# Designing a minibinder against a type 11 methyltransferase domain

A tryptophan just past a run of small and hydrophobic strand residues was the landmark of this site on a methyltransferase type 11 domain-containing protein from Pseudomonadota. The structures and binding outcomes below were all computed rather than measured, and may be mistaken.

Target: MARVVRPGGRLVLAVWTPDGNVFGMFKVIKQYMPKPEGQPPASPFAWGNTERLMELLGDAFELRFERGTSYYREPDAKAAWRTFVEGYGPVQTLAGKLDAERRNRFESDFVAFHEEFQDELGITVPRDYLIVQGVRR

Starting 65-residue minibinder: REVDELVILQPGMPNDDFLREVAASDNPRVFVLDERGRMTRIDPADAERYARSLDYILIIMRYPD

Co-folded model of the target and the binder:
Amino acid sequence: MARVVRPGGRLVLAVWTPDGNVFGMFKVIKQYMPKPEGQPPASPFAWGNTERLMELLGDAFELRFERGTSYYREPDAKAAWRTFVEGYGPVQTLAGKLDAERRNRFESDFVAFHEEFQDELGITVPRDYLIVQGVRR
Amino acid sequence: REVDELVILQPGMPNDDFLREVAASDNPRVFVLDERGRMTRIDPADAERYARSLDYILIIMRYPD
Repeated sequence: MARVVRPGGRLVLAVWTPDGNVFGMFKVIKQYMPKPEGQPPASPFAWGNTERLMELLGDAFELRFERGTSYYREPDAKAAWRTFVEGYGPVQTLAGKLDAERRNRFESDFVAFHEEFQDELGITVPRDYLIVQGVRR
Repeated sequence: REVDELVILQPGMPNDDFLREVAASDNPRVFVLDERGRMTRIDPADAERYARSLDYILIIMRYPD
């Protein structure tokens, strides 16, 4: 990243925080994915740690951090399952590859994750994120 | 080869204002990055479609004039 951006140039990162609900949802999905042999590749989703970003980028960039929360809303948790199985490629593909028993468990676990965010009006999932802005020294 | 601005968006980020700025930008290069680290250049006009997909990290590079 540092060598790509000109001195005086800008870097902008928009990342989900690793302790947030996006990461929690992906943990559910990963339980049903084929496991690679050996060490898995480092995830880009791990970039949401400000101390890690300062270590990686702070020498090359003057950094500024802003936090925010995005909200994912559906009428209920089963609607979230339909949205993801019908429109999110990794979930759609995974659900299509699983046998019926494993697909039903995947759906049940996915629904159970989202039901923890149920209120009187539906589900509201807070999704914490980090905006990183840097100017190349 | 160096860029004036590098933007990286993880999948599903709220990005409506940013995507509007990309559409207005002069000479952008747009890429998507999958889970395995494979980077593919895409037409900037398709950036919104890929940004709505939760499969990809969206990478935008802007070069000096």

The binder's first strand paired with the target's strand from R10 to A14, and the following binder loop lay against target W16. Binder residues 54 and 55 reached target Y88 to P90. Every swap was made in the binder, and each variant was compared with the parent, the best design up to that point.

## 1. E5→L, D55→N

E5→L with D55→N left predicted binding about the same, so the parent stayed. L5 still touched target R10 but could not keep the salt bridge. N55 lost the hydrogen bond to the backbone of target G89 and only grazed that loop.

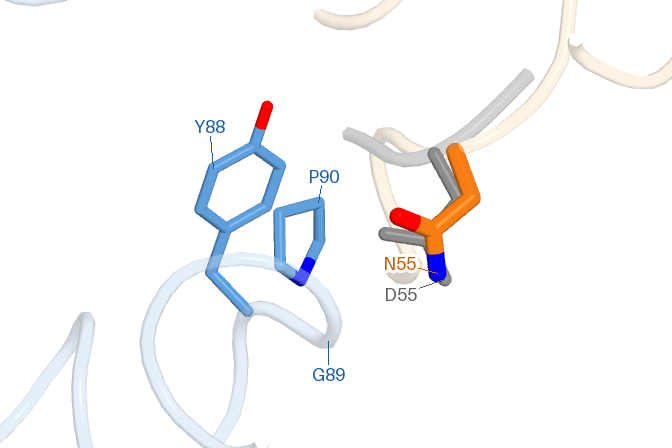
D55→N beside target Y88, G89 and P90, with the old side chain gray, the new one orange and target residues blue. Only one of the repeated predictions is pictured each time, with dashes for its possible hydrogen bonds; the discussion ignores those that don't recur across predictions.

## 2. E2→R, D4→Q, L6→F, I8→Y

Combining E2→R, D4→Q, L6→F and I8→Y gave a far poorer predicted binder, with no reliable placement on the target, and was dropped. Both acids had contacted target R6, while L6 and I8 had rested against target L11 and L13, respectively. Charge repulsion or aromatic crowding could each have contributed.

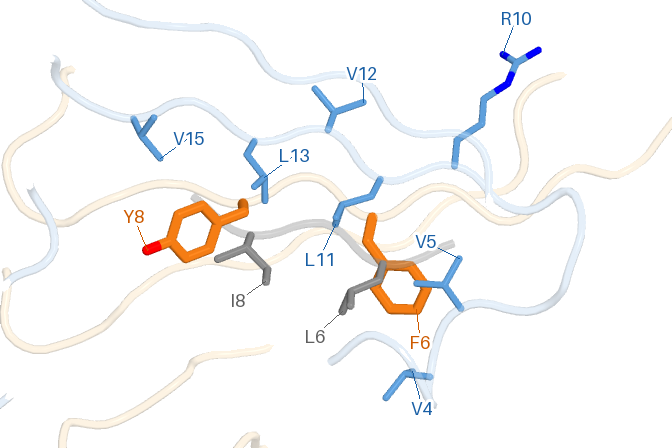
I8→Y and L6→F near target V5, L11, V12 and L13.

## 3. M13→V, F18→L

The variant with M13→V and F18→L was expected to be a stronger binder and became the parent. V13 kept methionine's contacts with target A14, V15, W16 and Y129 using a shorter, less flexible side chain. L18 reached target V12, whereas F18 had made no lasting contact, and binder E21 gained a salt bridge to target R10. Either swap may have helped.

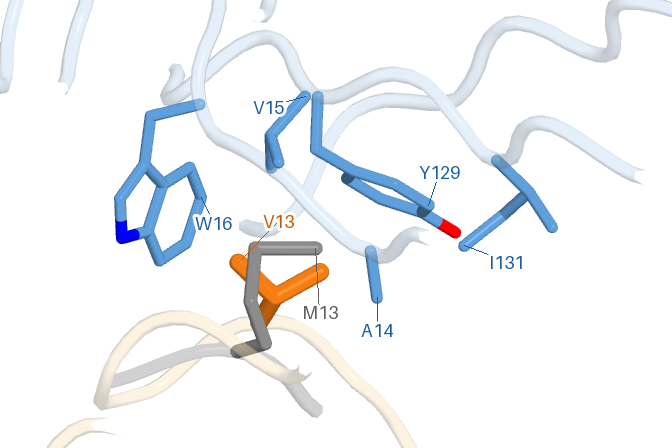
M13→V among target A14, V15, W16 and Y129.

## 4. L6→K, L9→V

Together, L6→K and L9→V were predicted to improve binding, and both were kept. V9 sat against target A14, which L9 had only brushed in the parent. K6 preserved the backbone pairing but lost leucine's contacts with target M1, V5 and L11. The snugger fit at position 9, or new contacts from binder E35 to target P90 and binder L54 to target F84, may have outweighed that loss.

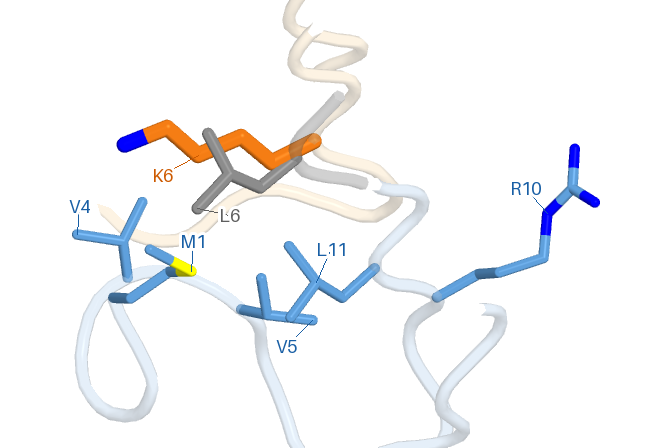
L6→K near target M1, V5 and L11.

## 5. E2→Q, D55→G

Swapping E2→Q and D55→G made no real difference to predicted binding, and neither was retained. Q2 added a hydrogen bond to the backbone of target R3 and a contact with target V4. G55 gave up the hydrogen bond to target G89.

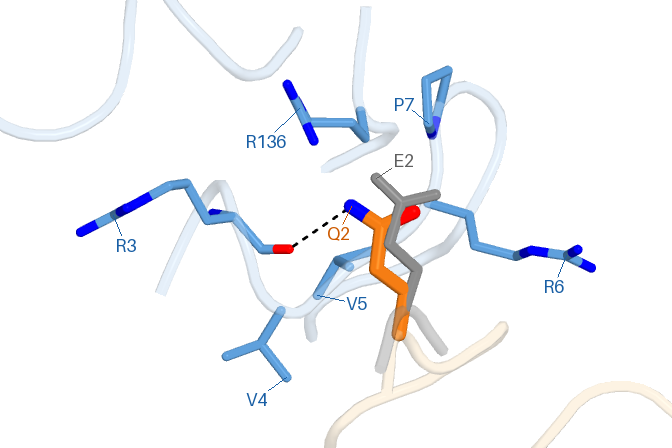
E2→Q beside target R3, V4 and R6.

## 6. Q10→R

Q10→R alone was predicted to impair binding severely and was rejected. No dependable complex emerged. Glutamine had lain against target V15 and W16 and hydrogen-bonded to the backbones of target W16 and P44. Its amide can both donate and accept hydrogen bonds, so a longer, charged side chain that only donates was probably a poor substitute.

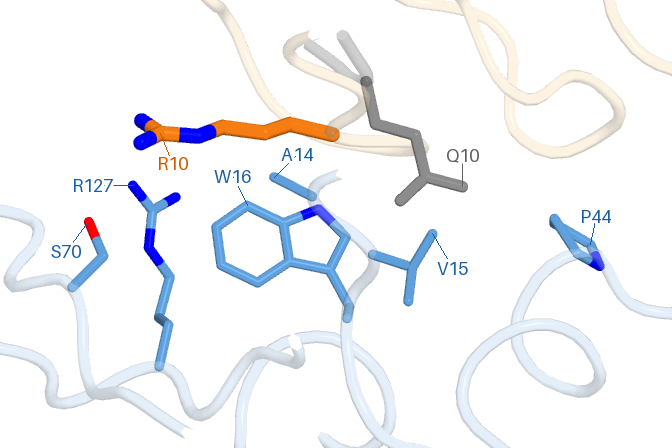
Q10→R near target V15, W16 and P44.

## 7. K6→L, G12→Q, N15→V, D55→N

With K6→L, G12→Q, N15→V and D55→N, the design was a better predicted binder and took over as parent. L6 recovered hydrophobic contact with target V5 and L11, Q12 hydrogen-bonded to target R127, and V15 just reached target A14. N55 bonded to the backbones of target G87 and G89 and leaned on target Y88. It had not done so in variant 1, suggesting that its fit depended on the rest of the binder.

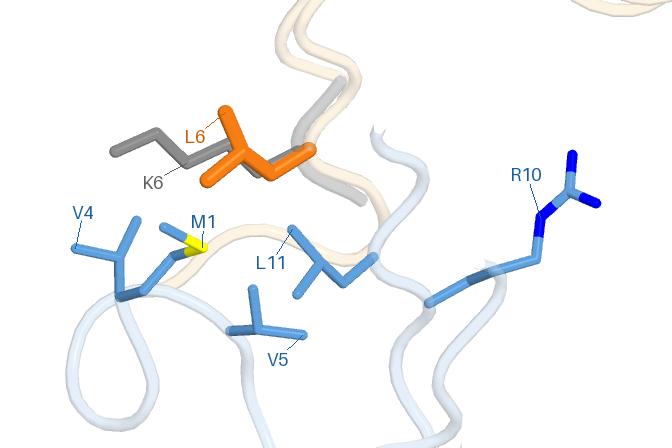
K6→L near target V5 and L11.

## 8. E2→F, Q12→I, P14→W, N55→W

The set E2→F, Q12→I, P14→W and N55→W was expected to make a much weaker binder and was discarded. Its position on the target was uncertain. The swaps removed the polar groups that had bonded to target R127, G87 and G89, and put a large ring where proline had met target S70 and Y129. No one swap could be blamed.

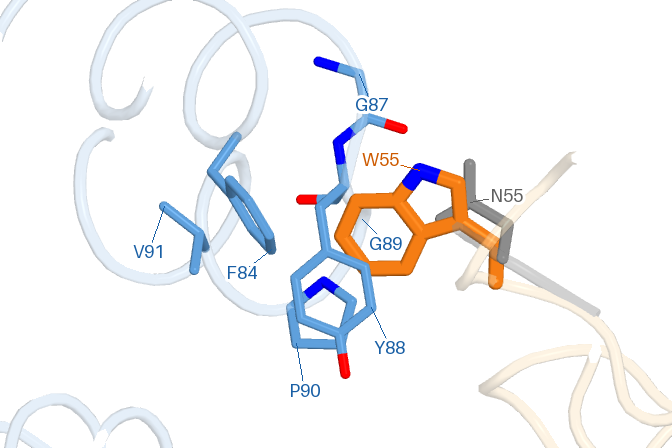
N55→W laid onto the parent's pose, near target G87, Y88 and G89.

## 9. Q12→W, P64→E

Q12→W plus P64→E was a much poorer predicted binder, so the parent stood. W12 traded the hydrogen bond to target R127 for contact with target Y72 and R127, and E64 formed a salt bridge to target R6. Binder N55 slipped off target Y88. These contacts did not readily explain so large a drop.

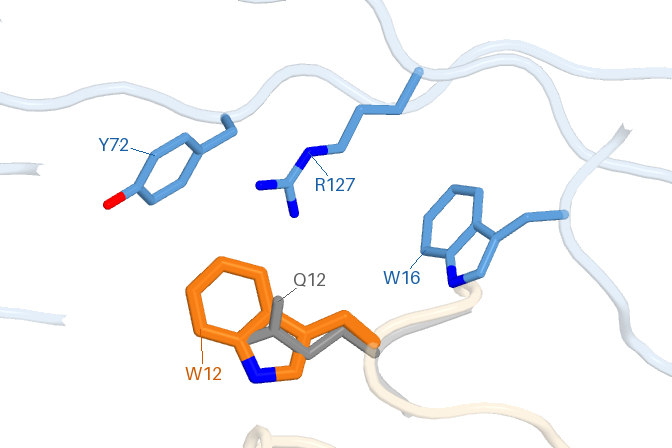
Q12→W beside target W16, Y72 and R127.

## 10. V13→M, L18→F, E35→P, N55→D

Making V13→M, L18→F, E35→P and N55→D was predicted to impair binding greatly, and none was kept. M13 and P35 touched the same target residues as before. F18 lost leucine's light contact with target R10 and V12, and binder E21 lost its salt bridge, echoing variant 3 in reverse. D55 also lacked the bond to target G87, plausibly because a carboxylate cannot donate to a backbone carbonyl.

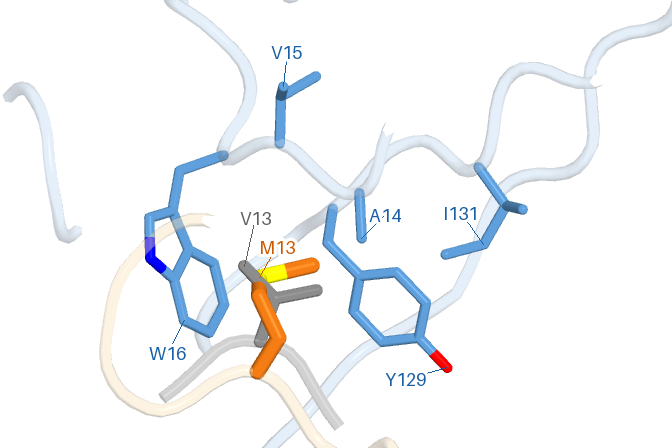
V13→M among target A14, V15, W16 and Y129.

## 11. E5→L

On its own, E5→L yielded a better predicted binder, which became the parent. L5 stayed against target R10 without the salt bridge, and binder D4's bridge to target R6 became a simple contact. Leucine may have suited the strand and the arginine's aliphatic stem, with binder E21 now supplying a countercharge. In variant 1, with another parent and an accompanying swap, no gain had appeared.

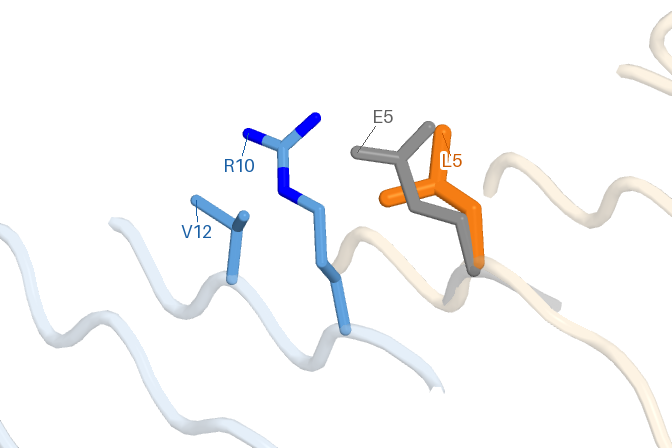
E5→L beside target R10 and V12.

## 12. E2→Q

E2→Q by itself left predicted binding essentially unchanged and was not adopted. Q2 again bonded to the backbone of target R3 and added contact with target V5, but these extra interactions near the binder's tip apparently counted for little.

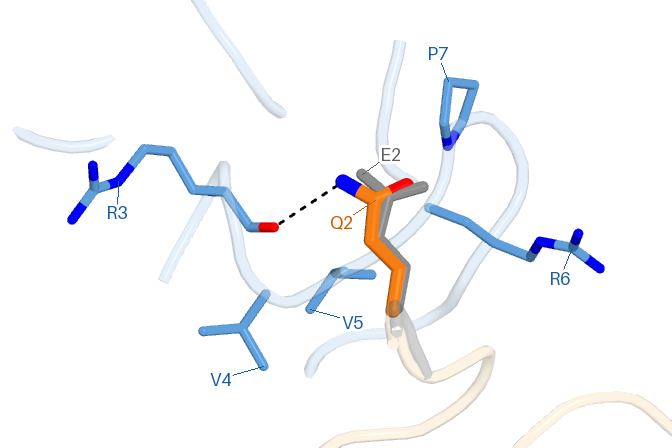
E2→Q near target R3, V4, V5 and R6.

## 13. E2→I, D4→R, V7→W, V15→E

A variant carrying E2→I, D4→R, V7→W and V15→E was expected to be a far weaker binder and was set aside. It could not be placed convincingly. R4 would have brought a positive charge near target R6, and W7 a bulky ring where valine had met target V12. Both were plausible causes, but neither was tested alone.

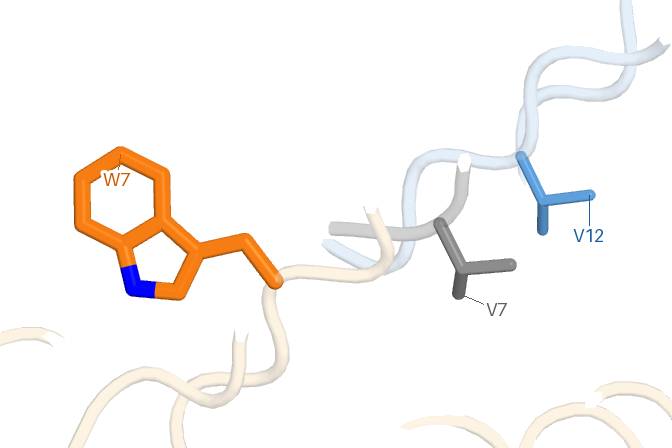
V7→W laid onto the parent's pose, beside target V12.

## 14. E35→P

Predicted binding held about steady with E35→P, and the parent was retained. Both side chains touched target P90, so the charge seemed dispensable. The drop in variant 10 therefore more likely came from its other swaps.

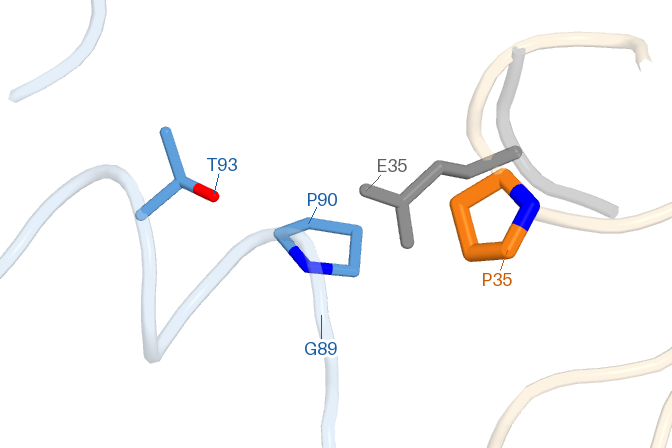
E35→P near target G89, P90 and T93.

## 15. E2→Q, S53→D, L54→R, R62→V

E2→Q, S53→D, L54→R and R62→V together were predicted to improve binding and were carried forward. Q2 repeated its contacts from variant 12, where it had been neutral, and positions 53 and 62 stayed off the target. R54 kept leucine's contacts with target F84 and Y88, where a cation could interact favorably with the rings, though this swap was not isolated. Binder D4 regained its salt bridge and binder I8 touched target W47, while binder Q12 lost its bond to target R127.

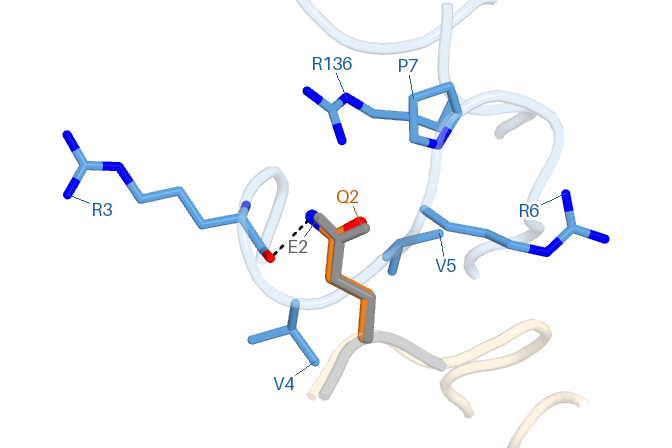
E2→Q beside target R3, V4, V5 and R6.

## 16. I8→D, P14→M

I8→D with P14→M made a far poorer predicted binder, without a trustworthy binding arrangement, and was rejected. Aspartate would have put a charge where isoleucine met target L13 and W47, a likely penalty. Methionine may also have loosened the loop facing target S70 and Y129.

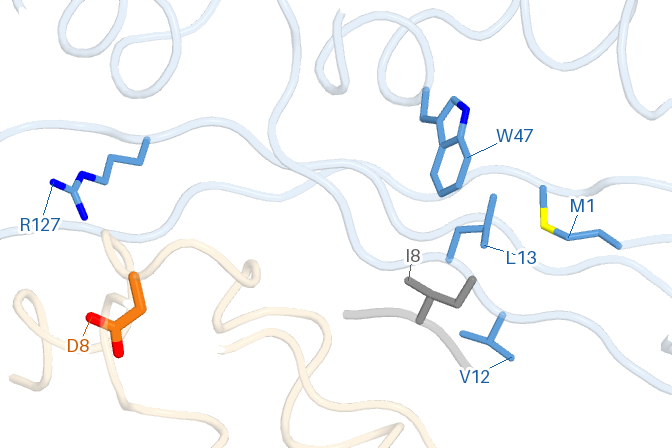
I8→D laid onto the parent's pose, near target L13 and W47.

## What this target wants

Variant 15 was the best overall, expected to be a much stronger binder than the start, with a confidently modelled interface.

Final sequence: RQVDLLVIVQPQVPVDDLLREVAASDNPRVFVLDERGRMTRIDPADAERYARDRNYILIIMVYPD

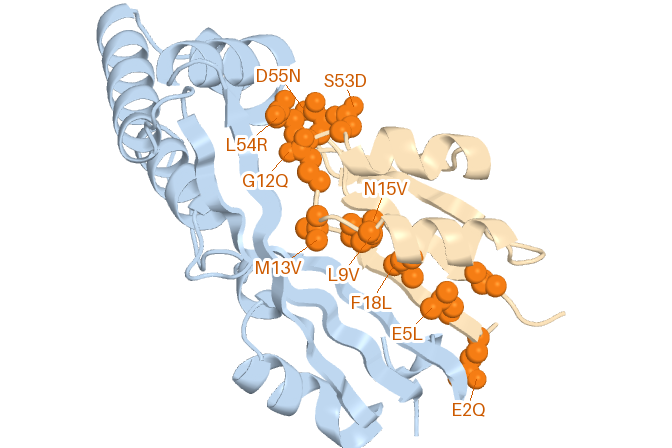
The final complex, with the target pale blue, the binder pale orange and side chains that differ from the start as orange spheres.

The predictions favored a binder strand paired with target R10 to A14, carrying aliphatic side chains at positions 5 to 9, although lysine was tolerated at 6. Binder Q10 had the clearest support, with its amide bonding to target backbone near W16 and P44. Compact V13 and P14 covered the patch around target Y129. Acids at binder 4 and 21 matched target R6 and R10, with leucine at 18 beside target V12. At the target's F84 to P90 patch, the best design used arginine at 54 and a hydrogen-bonding amide at 55, while positions 2 and 35 accepted some variation.

The predictions argued most directly against arginine at binder position 10. On the less certain evidence of combined swaps, they also disfavored aromatics at 6 to 8, 12 or 14, an acid at 8, and positive charge facing target R6.